Antibody Fv variants against an NTF2 fold domain

A loop tyrosine, met by both the heavy and the light chain of the antibody, was the most distinctive residue of this site. The target was an NTF2 fold domain-containing protein from Gammaproteobacteria, possibly a single domain of it. Every structure and every effect on binding described here was predicted by computation, and none was measured.

Target sequence: MEKIYESRIVDEFEGWDGDKTYELDNGSIWKLVSYKYQYRYKYRPKAVIYRNNGSYYLEVEGMGEALRVYRL

Starting Fv: VH: QVQLQQSGPRLVRPSQTLSLTCAISGDSVSNTPVDWSWIRQSPSRGLEWLGRTYLYLEWLNYYAVSVKSRITVNPDTSRNQFTLQLNSVTPEDTALYYCAREVPTTLGGLVVDYWGQGTLVTVSS VL: QSALTQPASVSGSPGQSITISCTGTSSNVGSEQGVSWYQQHPDKAPKVLLYDDSKRPSGVSSRFSGSKSGNTASLTISGLQAEDQADYHCSSFVNPSSTVFGGGTKLTVL

Predicted complex (target, then binder):
Amino acid sequence: MEKIYESRIVDEFEGWDGDKTYELDNGSIWKLVSYKYQYRYKYRPKAVIYRNNGSYYLEVEGMGEALRVYRL
Amino acid sequence: QVQLQQSGPRLVRPSQTLSLTCAISGDSVSNTPVDWSWIRQSPSRGLEWLGRTYLYLEWLNYYAVSVKSRITVNPDTSRNQFTLQLNSVTPEDTALYYCAREVPTTLGGLVVDYWGQGTLVTVSS
Amino acid sequence: QSALTQPASVSGSPGQSITISCTGTSSNVGSEQGVSWYQQHPDKAPKVLLYDDSKRPSGVSSRFSGSKSGNTASLTISGLQAEDQADYHCSSFVNPSSTVFGGGTKLTVL
């Protein structure tokens, strides 16, 4: 997997929610491909976008495995 | 290497506005993901966080509920500083005021890694 | 009233260990966002000793250690020295509009 962006979530991160979008400090906006809900509060956590075989994945510091996302 | 240098008046009359300045060296007030904040200290209340500002596309501010109606924190990128304005002061606002730099931590909060030298402000007739 | 409860004072002799407690609630000390500790000598600004419950910034002695269980965080100072005589404050970031502090603990080294 290739790191595309090493950034941070803008402002508050309230965990995973398939209905929410995730904005990074570099201006990019992402949404989960699959539904997942996991509440967890973090303020501006580190966030990394990976690319693998044309798919994108978002990793958030302290949240475990990177989840598949798409860019808005 | 970061230093925060405070300035401002030490005596303020009740009902007036308290204004303090924090000049930054060794960093930029527009640095991200850093937050710039004001904290005060009194014998009766200890340390009390007042407010913070940070830059995301535009400046965003957060203020403590206890002072929210009276406080403004203003960054000034041209002078590399930020200011505190606290309106309608009373003797209960007498305190030692600190400016501070806050940085995000791995666990998802903030920590103050640099403090200004402090300014004792007395609110009295 | 400070939001976090600390003992008003603690004392110890050179070479001993002491522990300072900081008790809050599940929304602050008990949350995952970590507790910070600051040391403040008389007439000086506070200085960070620990963050994220137990992490030391560069330049802070390993004699300072931290832990957290439930809603109580602890600062332990081992091998007490005269220069450790100071006030100690705990702090918790709750959300962007709320950071709370303990009332402070005066450490006396006898």

Numbering is sequential along each chain and follows no antibody scheme. Antibody residues are marked heavy or light, and all others belong to the target.

The tyrosine, Y43, lay in a basic and aromatic stretch running from R40 to R44. The site also included the acidic loop residues D11, E12, D25 and E61, with R8 and E23 on strands. In the starting model, heavy CDR-H1 met R8, Y43 and R44, while heavy CDR-H2 faced V10, D11, E23 and R44. Heavy CDR-H3 reached R8, Y43 and E61, and the light chain covered E12, R40, Y41 and Y43. Each round made replacements in the working design, meaning the best variant up to that point, and was compared with it.

Round 1. Heavy L60K, in CDR-H2, was predicted to improve binding. The leucine had made no lasting contact with the target, whereas the lysine formed a salt bridge with D11. A long, flexible side chain with a positive tip suits an exposed carboxylate, and this new pairing probably accounted for the gain. Heavy K60 entered the working design.

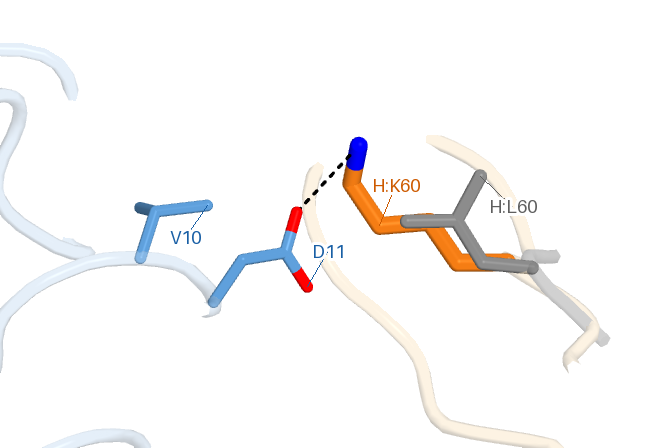
Heavy L60K is shown with the old side chain in gray, the new one in orange and target residues V10 and D11 in blue. In every panel, a dashed line is a polar contact in that particular model; the text follows the consensus of the predictions, so the two can differ.

Round 2. With heavy Y56T in CDR-H2 and heavy L110Y in CDR-H3, the modelled interface deteriorated sharply. Heavy Y56 had rested against V10, E23 and D25 and hydrogen-bonded to E23, while heavy L110 had leaned on Y43. The variant could not be placed reliably on the target. Lost ring contacts and crowding beside Y43 were both plausible causes, but they could not be separated. Neither replacement was kept.

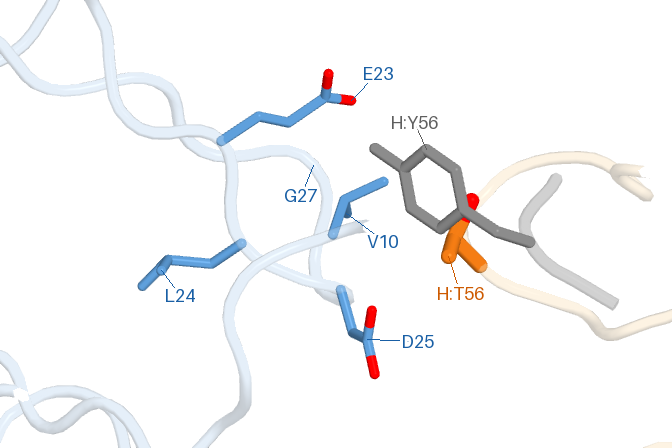
Heavy Y56T is shown among target residues V10, E23, L24, D25 and G27.

Round 3. Heavy L107Y, in CDR-H3, was predicted to be neutral. The leucine had only grazed Y41 and K42, and the tyrosine did the same. The larger ring apparently found no additional surface to cover, and the working design retained leucine.

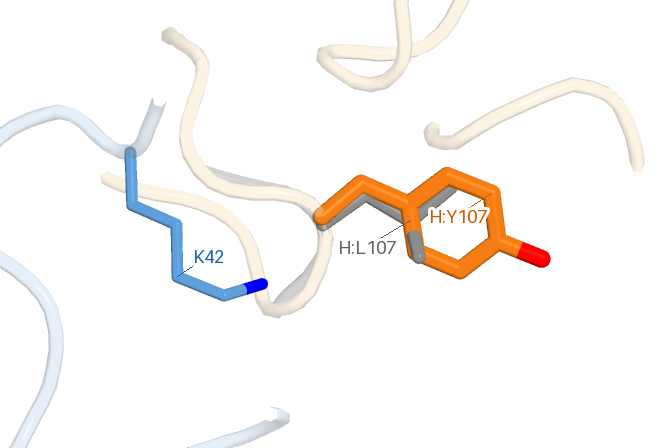
Heavy L107Y appears beside target K42.

Round 4. Predicted affinity was much lower with heavy Y56R. The tyrosine had lain across V10, E23 and D25, but the arginine variant gave no trustworthy binding geometry. Although arginine can pair with acidic residues such as E23 and D25, complementary charge was seemingly not enough here, perhaps because so long a side chain fitted poorly. The replacement was dropped.

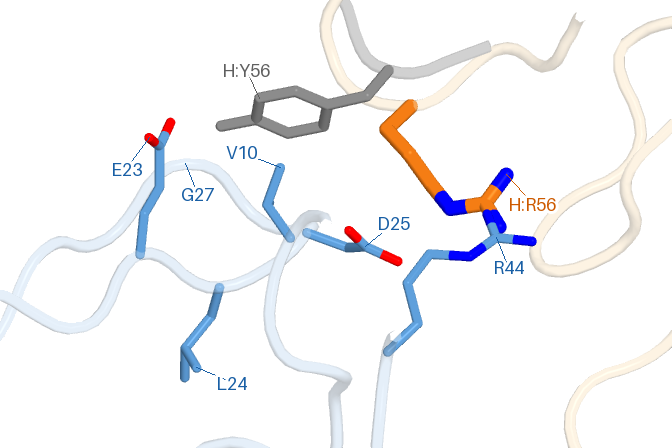
Heavy Y56R is overlaid on the earlier design's pose, with target V10, E23, L24, D25, G27 and R44.

Round 5. Heavy L107D and light N95V, the latter in CDR-L3, were together predicted to be strongly deleterious. Both original residues had been peripheral, with heavy L107 brushing Y41 and K42 and light N95 brushing E12 and Y41. The variant's position on the target was uncertain, and such faint contacts did not explain so large a loss. The working design stayed as it was.

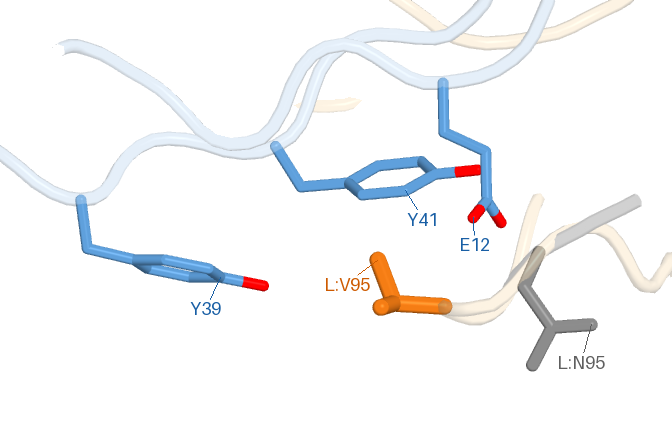
Light N95V is drawn with target E12, Y39 and Y41.

Round 6. Light P96N, in CDR-L3, was predicted to impair binding severely. The proline had sat against E12 and Y43, and with asparagine no dependable complex emerged. Proline both restricts the backbone and offers a compact nonpolar surface to an aromatic ring, so a flexible polar residue may have given up both advantages. The proline was retained.

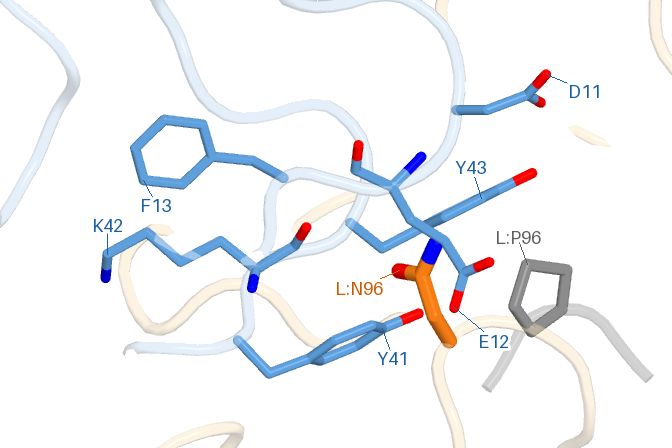
Light P96N is superimposed on the earlier design's pose, near target D11, E12, F13, Y41, K42 and Y43.

Round 7. The modelled interface deteriorated greatly with heavy Y54D, in CDR-H2. The tyrosine had hydrogen-bonded to D11 and lain against R44, linking the acidic and basic parts of the site. The variant was modelled too uncertainly for new contacts to be assigned. Aspartate lacks the reach and flat face of tyrosine, and its charge may also have been repelled by D11. It was not carried forward.

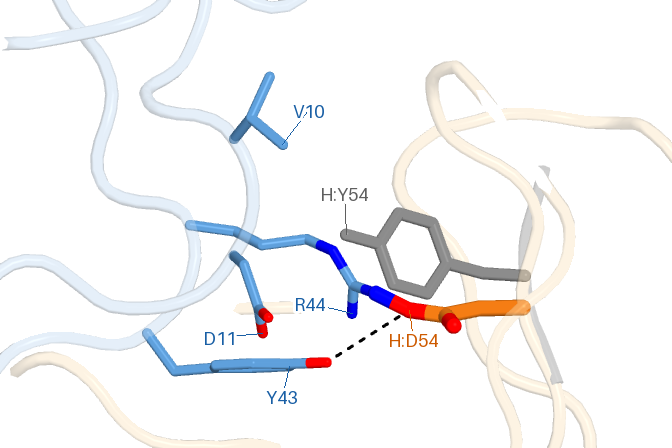
Heavy Y54D is shown with target V10, D11, Y43 and R44.

Round 8. Heavy P33D, in CDR-H1, was predicted to boost binding substantially. The proline had rested on R8 and made a backbone hydrogen bond to R44. The aspartate formed a salt bridge with R8, and neighbouring heavy T32 now supplied a backbone hydrogen bond to R44. In addition, heavy D35 settled against Y43 and heavy L107 gained a backbone hydrogen bond to R40. Matching the charge of R8 probably drove the gain, helped by a closer fit along the basic loop. Heavy D33 joined heavy K60 in the working design.

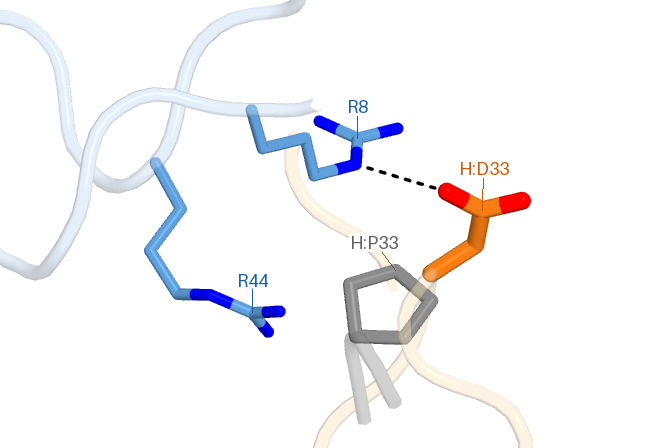
Heavy P33D appears with target arginines R8 and R44.

Round 9. Light Q33Y, in CDR-L1, was predicted to diminish binding markedly. The glutamine had lain against Y41, whereas the tyrosine variant had no well-defined placement. Aromatic rings can stack favourably, but the space beside Y41 may have suited only a slimmer, more flexible side chain. Glutamine stayed.

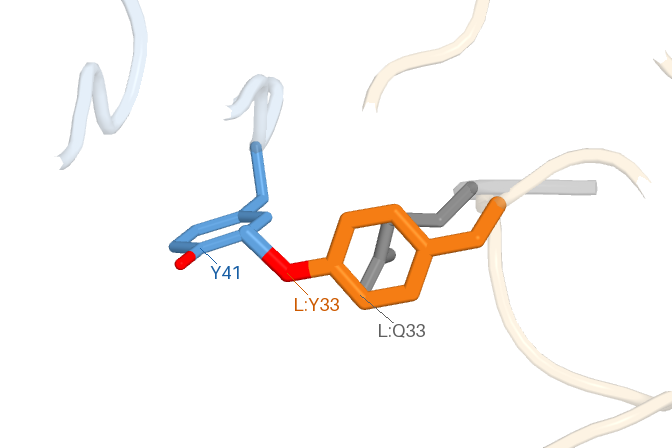
Light Q33Y is drawn next to target Y41.

Round 10. When heavy Y56N was combined with heavy L110I, the modelled interface improved. The asparagine stayed against V10 and D25 but gave up the tyrosine's contacts with E23, including the hydrogen bond. The isoleucine met Y43 as the leucine had. Elsewhere, heavy L57 came to rest on N26 and G27, and the framework residue heavy Y62 closed against D11. A smaller residue at heavy 56 may have let CDR-H2 settle nearer the target, although neither replacement could be credited alone. Both were carried forward.

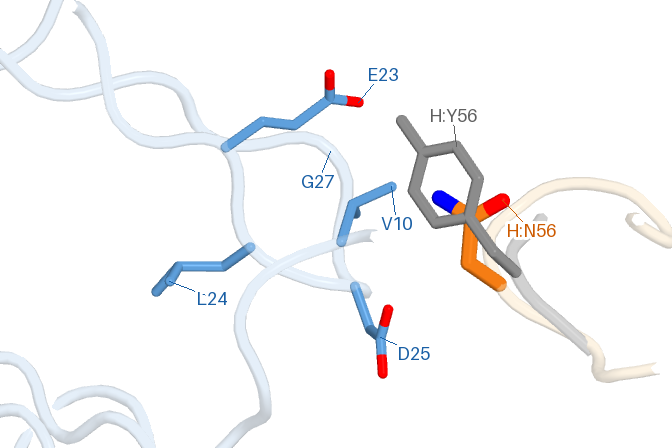
Heavy Y56N is shown alongside target V10, E23, L24, D25 and G27.

Round 11. Predicted affinity was essentially unchanged by heavy T106S, in CDR-H3. Serine preserved the backbone hydrogen bond to K42 and the hydrogen bond to E61, losing only the threonine's packing against E61. This suggested that the hydroxyl mattered more than the methyl group. The working design kept threonine.

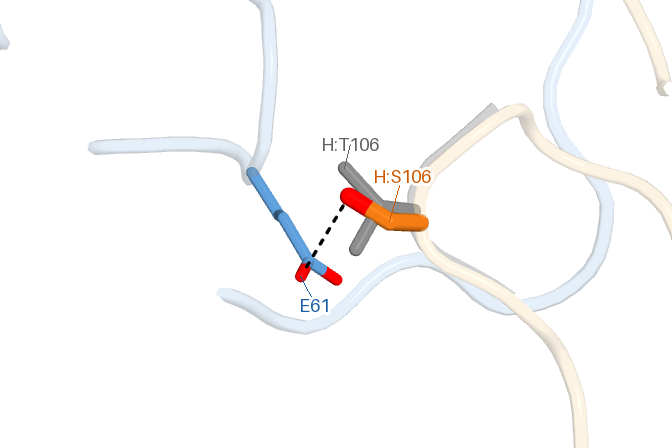
Heavy T106S appears beside target E61.

Round 12. Heavy G108D, in CDR-H3, was predicted to be highly deleterious. The glycine had formed a main-chain hydrogen bond with the backbone of Y43. The aspartate instead made a salt bridge with R40 and pressed against Y41 and K42, while the hydrogen bonds from heavy T106 to E61 and from heavy L107 to R40 disappeared. Making room for a side chain probably displaced the loop, at a cost the new salt bridge could not repay. Glycine was retained.

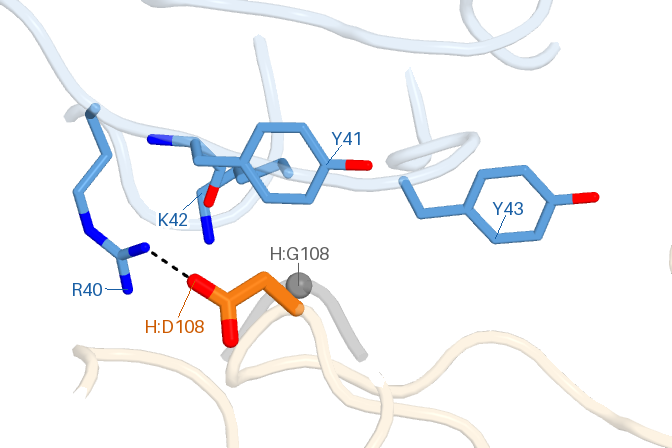
Heavy G108D is drawn with target R40, Y41, K42 and Y43.

Round 13. With heavy D35G in CDR-H1 and heavy Y54G in CDR-H2, predicted affinity was far lower. Heavy D35 had held Y43 by packing and hydrogen bonding and had formed a salt bridge with R44. Heavy Y54 had hydrogen-bonded to D11, including its backbone, and had also lain against R44. No reliable arrangement was found for the variant. Removing both side chains probably left R44 poorly supported and may have loosened the loops, but the share of each was unknown. Both replacements were discarded.

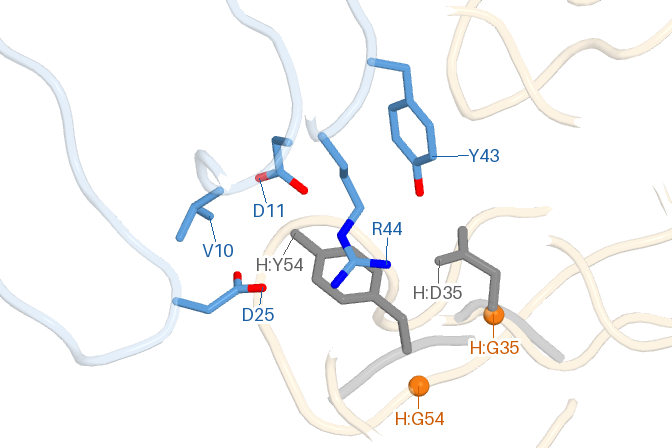
Heavy Y54G and heavy D35G are overlaid on the earlier design's pose, with target V10, D11, D25, Y43 and R44.

Round 14. Heavy L55I, in CDR-H2, left predicted binding about the same. Leucine and isoleucine each made only glancing contact with R44, so exchanging these similar nonpolar residues presumably altered little that the target encountered. Leucine remained in the working design.

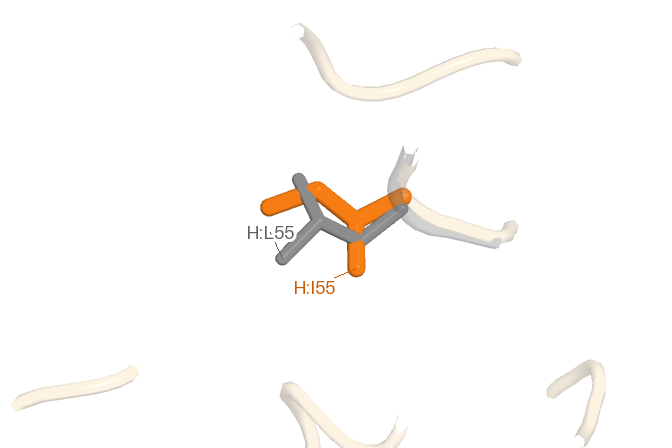
Heavy L55I is shown with no target residue near enough to be drawn.

Round 15. The pair heavy D33G and heavy G108P was predicted to impair binding greatly. Glycine at heavy 33 lost the salt bridge to R8 and merely skimmed R8 and R44. Proline at heavy 108 lay against Y41 and K42 without the backbone bond to Y43, and heavy L107 lost its bond to R40. Proline has no amide hydrogen to donate and cannot adopt many of glycine's conformations, so either replacement could have contributed. Neither was adopted.

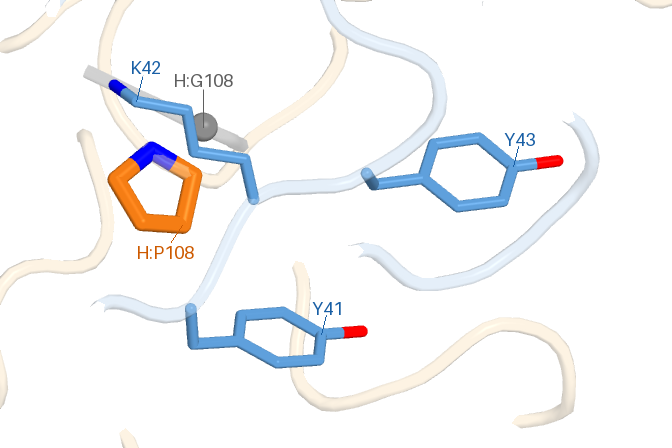
Heavy G108P appears with target Y41, K42 and Y43.

Round 16. Heavy N56D, together with heavy V103I in CDR-H3, was predicted to diminish binding. The aspartate touched V10 and D25 just as the asparagine had. The valine had been in marginal contact with R8, and the isoleucine made no consistent contact. A negative charge near E23 and D25 was a plausible cause, though an effect of the isoleucine could not be excluded. The working design was unchanged.

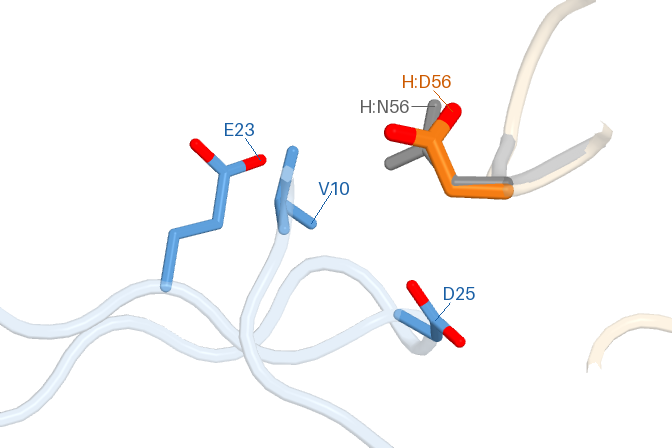
Heavy N56D is drawn among target V10, E23 and D25.

Round 17. Predicted affinity was lower with heavy Y54A. Alanine lost the hydrogen bonding to D11 and scarcely reached R44. Heavy N56 left D25 to hydrogen-bond with D11 and lie against R44, while heavy L57 moved from N26 and G27 to V10. This rearrangement seemed to compensate only partly for the missing ring, and tyrosine was kept.

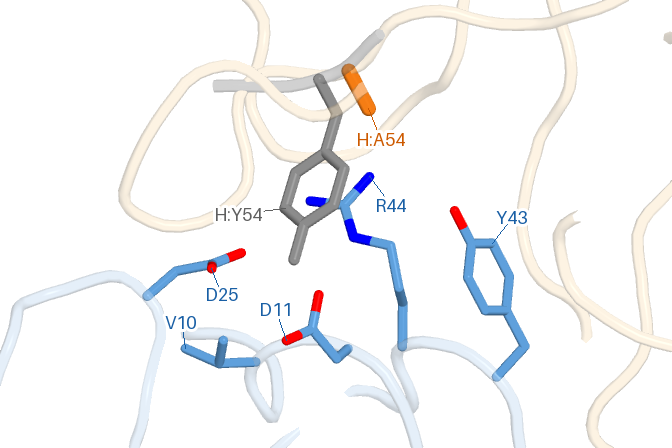
Heavy Y54A is shown with target V10, D11, D25, Y43 and R44.

The best variant overall was the working design from round 10, carrying heavy P33D, Y56N, L60K and L110I with an unchanged light chain. Its interface was modelled with confidence, and its predicted binding was far better than that of the starting Fv.

Final Fv: VH: QVQLQQSGPRLVRPSQTLSLTCAISGDSVSNTDVDWSWIRQSPSRGLEWLGRTYLNLEWKNYYAVSVKSRITVNPDTSRNQFTLQLNSVTPEDTALYYCAREVPTTLGGIVVDYWGQGTLVTVSS VL: QSALTQPASVSGSPGQSITISCTGTSSNVGSEQGVSWYQQHPDKAPKVLLYDDSKRPSGVSSRFSGSKSGNTASLTISGLQAEDQADYHCSSFVNPSSTVFGGGTKLTVL

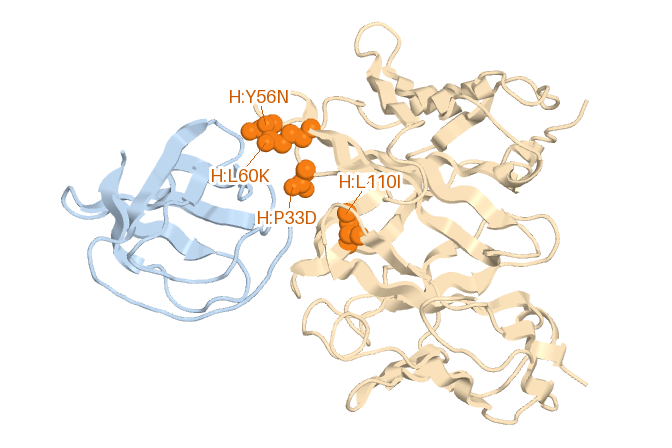
The whole final complex is shown with the target in pale blue, the Fv in pale orange and the side chains that differ from the start as orange spheres.

The predictions favoured a binder that met the target's charges from particular positions: aspartate at heavy 33 for R8, aspartate at heavy 35 for R44 and Y43, and lysine at heavy 60 for D11. Tyrosine was preferred at heavy 54, where it spanned D11 and R44, with heavy Y62 also holding D11. At heavy 56, the best model had a neutral asparagine against V10 and D25, although its benefit was seen only in combination with heavy I110.

Along the basic loop, the predictions favoured a close fit. Glycine at heavy 108 allowed backbone pairing with Y43, whose side chain was surrounded by an aliphatic residue at heavy 110 and by light F93 and light P96. Glutamine at light 33 suited Y41, and either threonine or serine at heavy 106 served E61. Tyrosine at heavy 107 and isoleucine at heavy 55 were tolerated without gain.

The models argued against shortening heavy Y54, replacing heavy G108 or light P96, and putting a bulky ring at light 33. They also disfavoured charge at heavy 56, clearly for arginine and less certainly for aspartate. A new salt bridge was predicted to help where the surrounding hydrogen bonding was preserved, but not where it displaced the backbone pairing with Y43.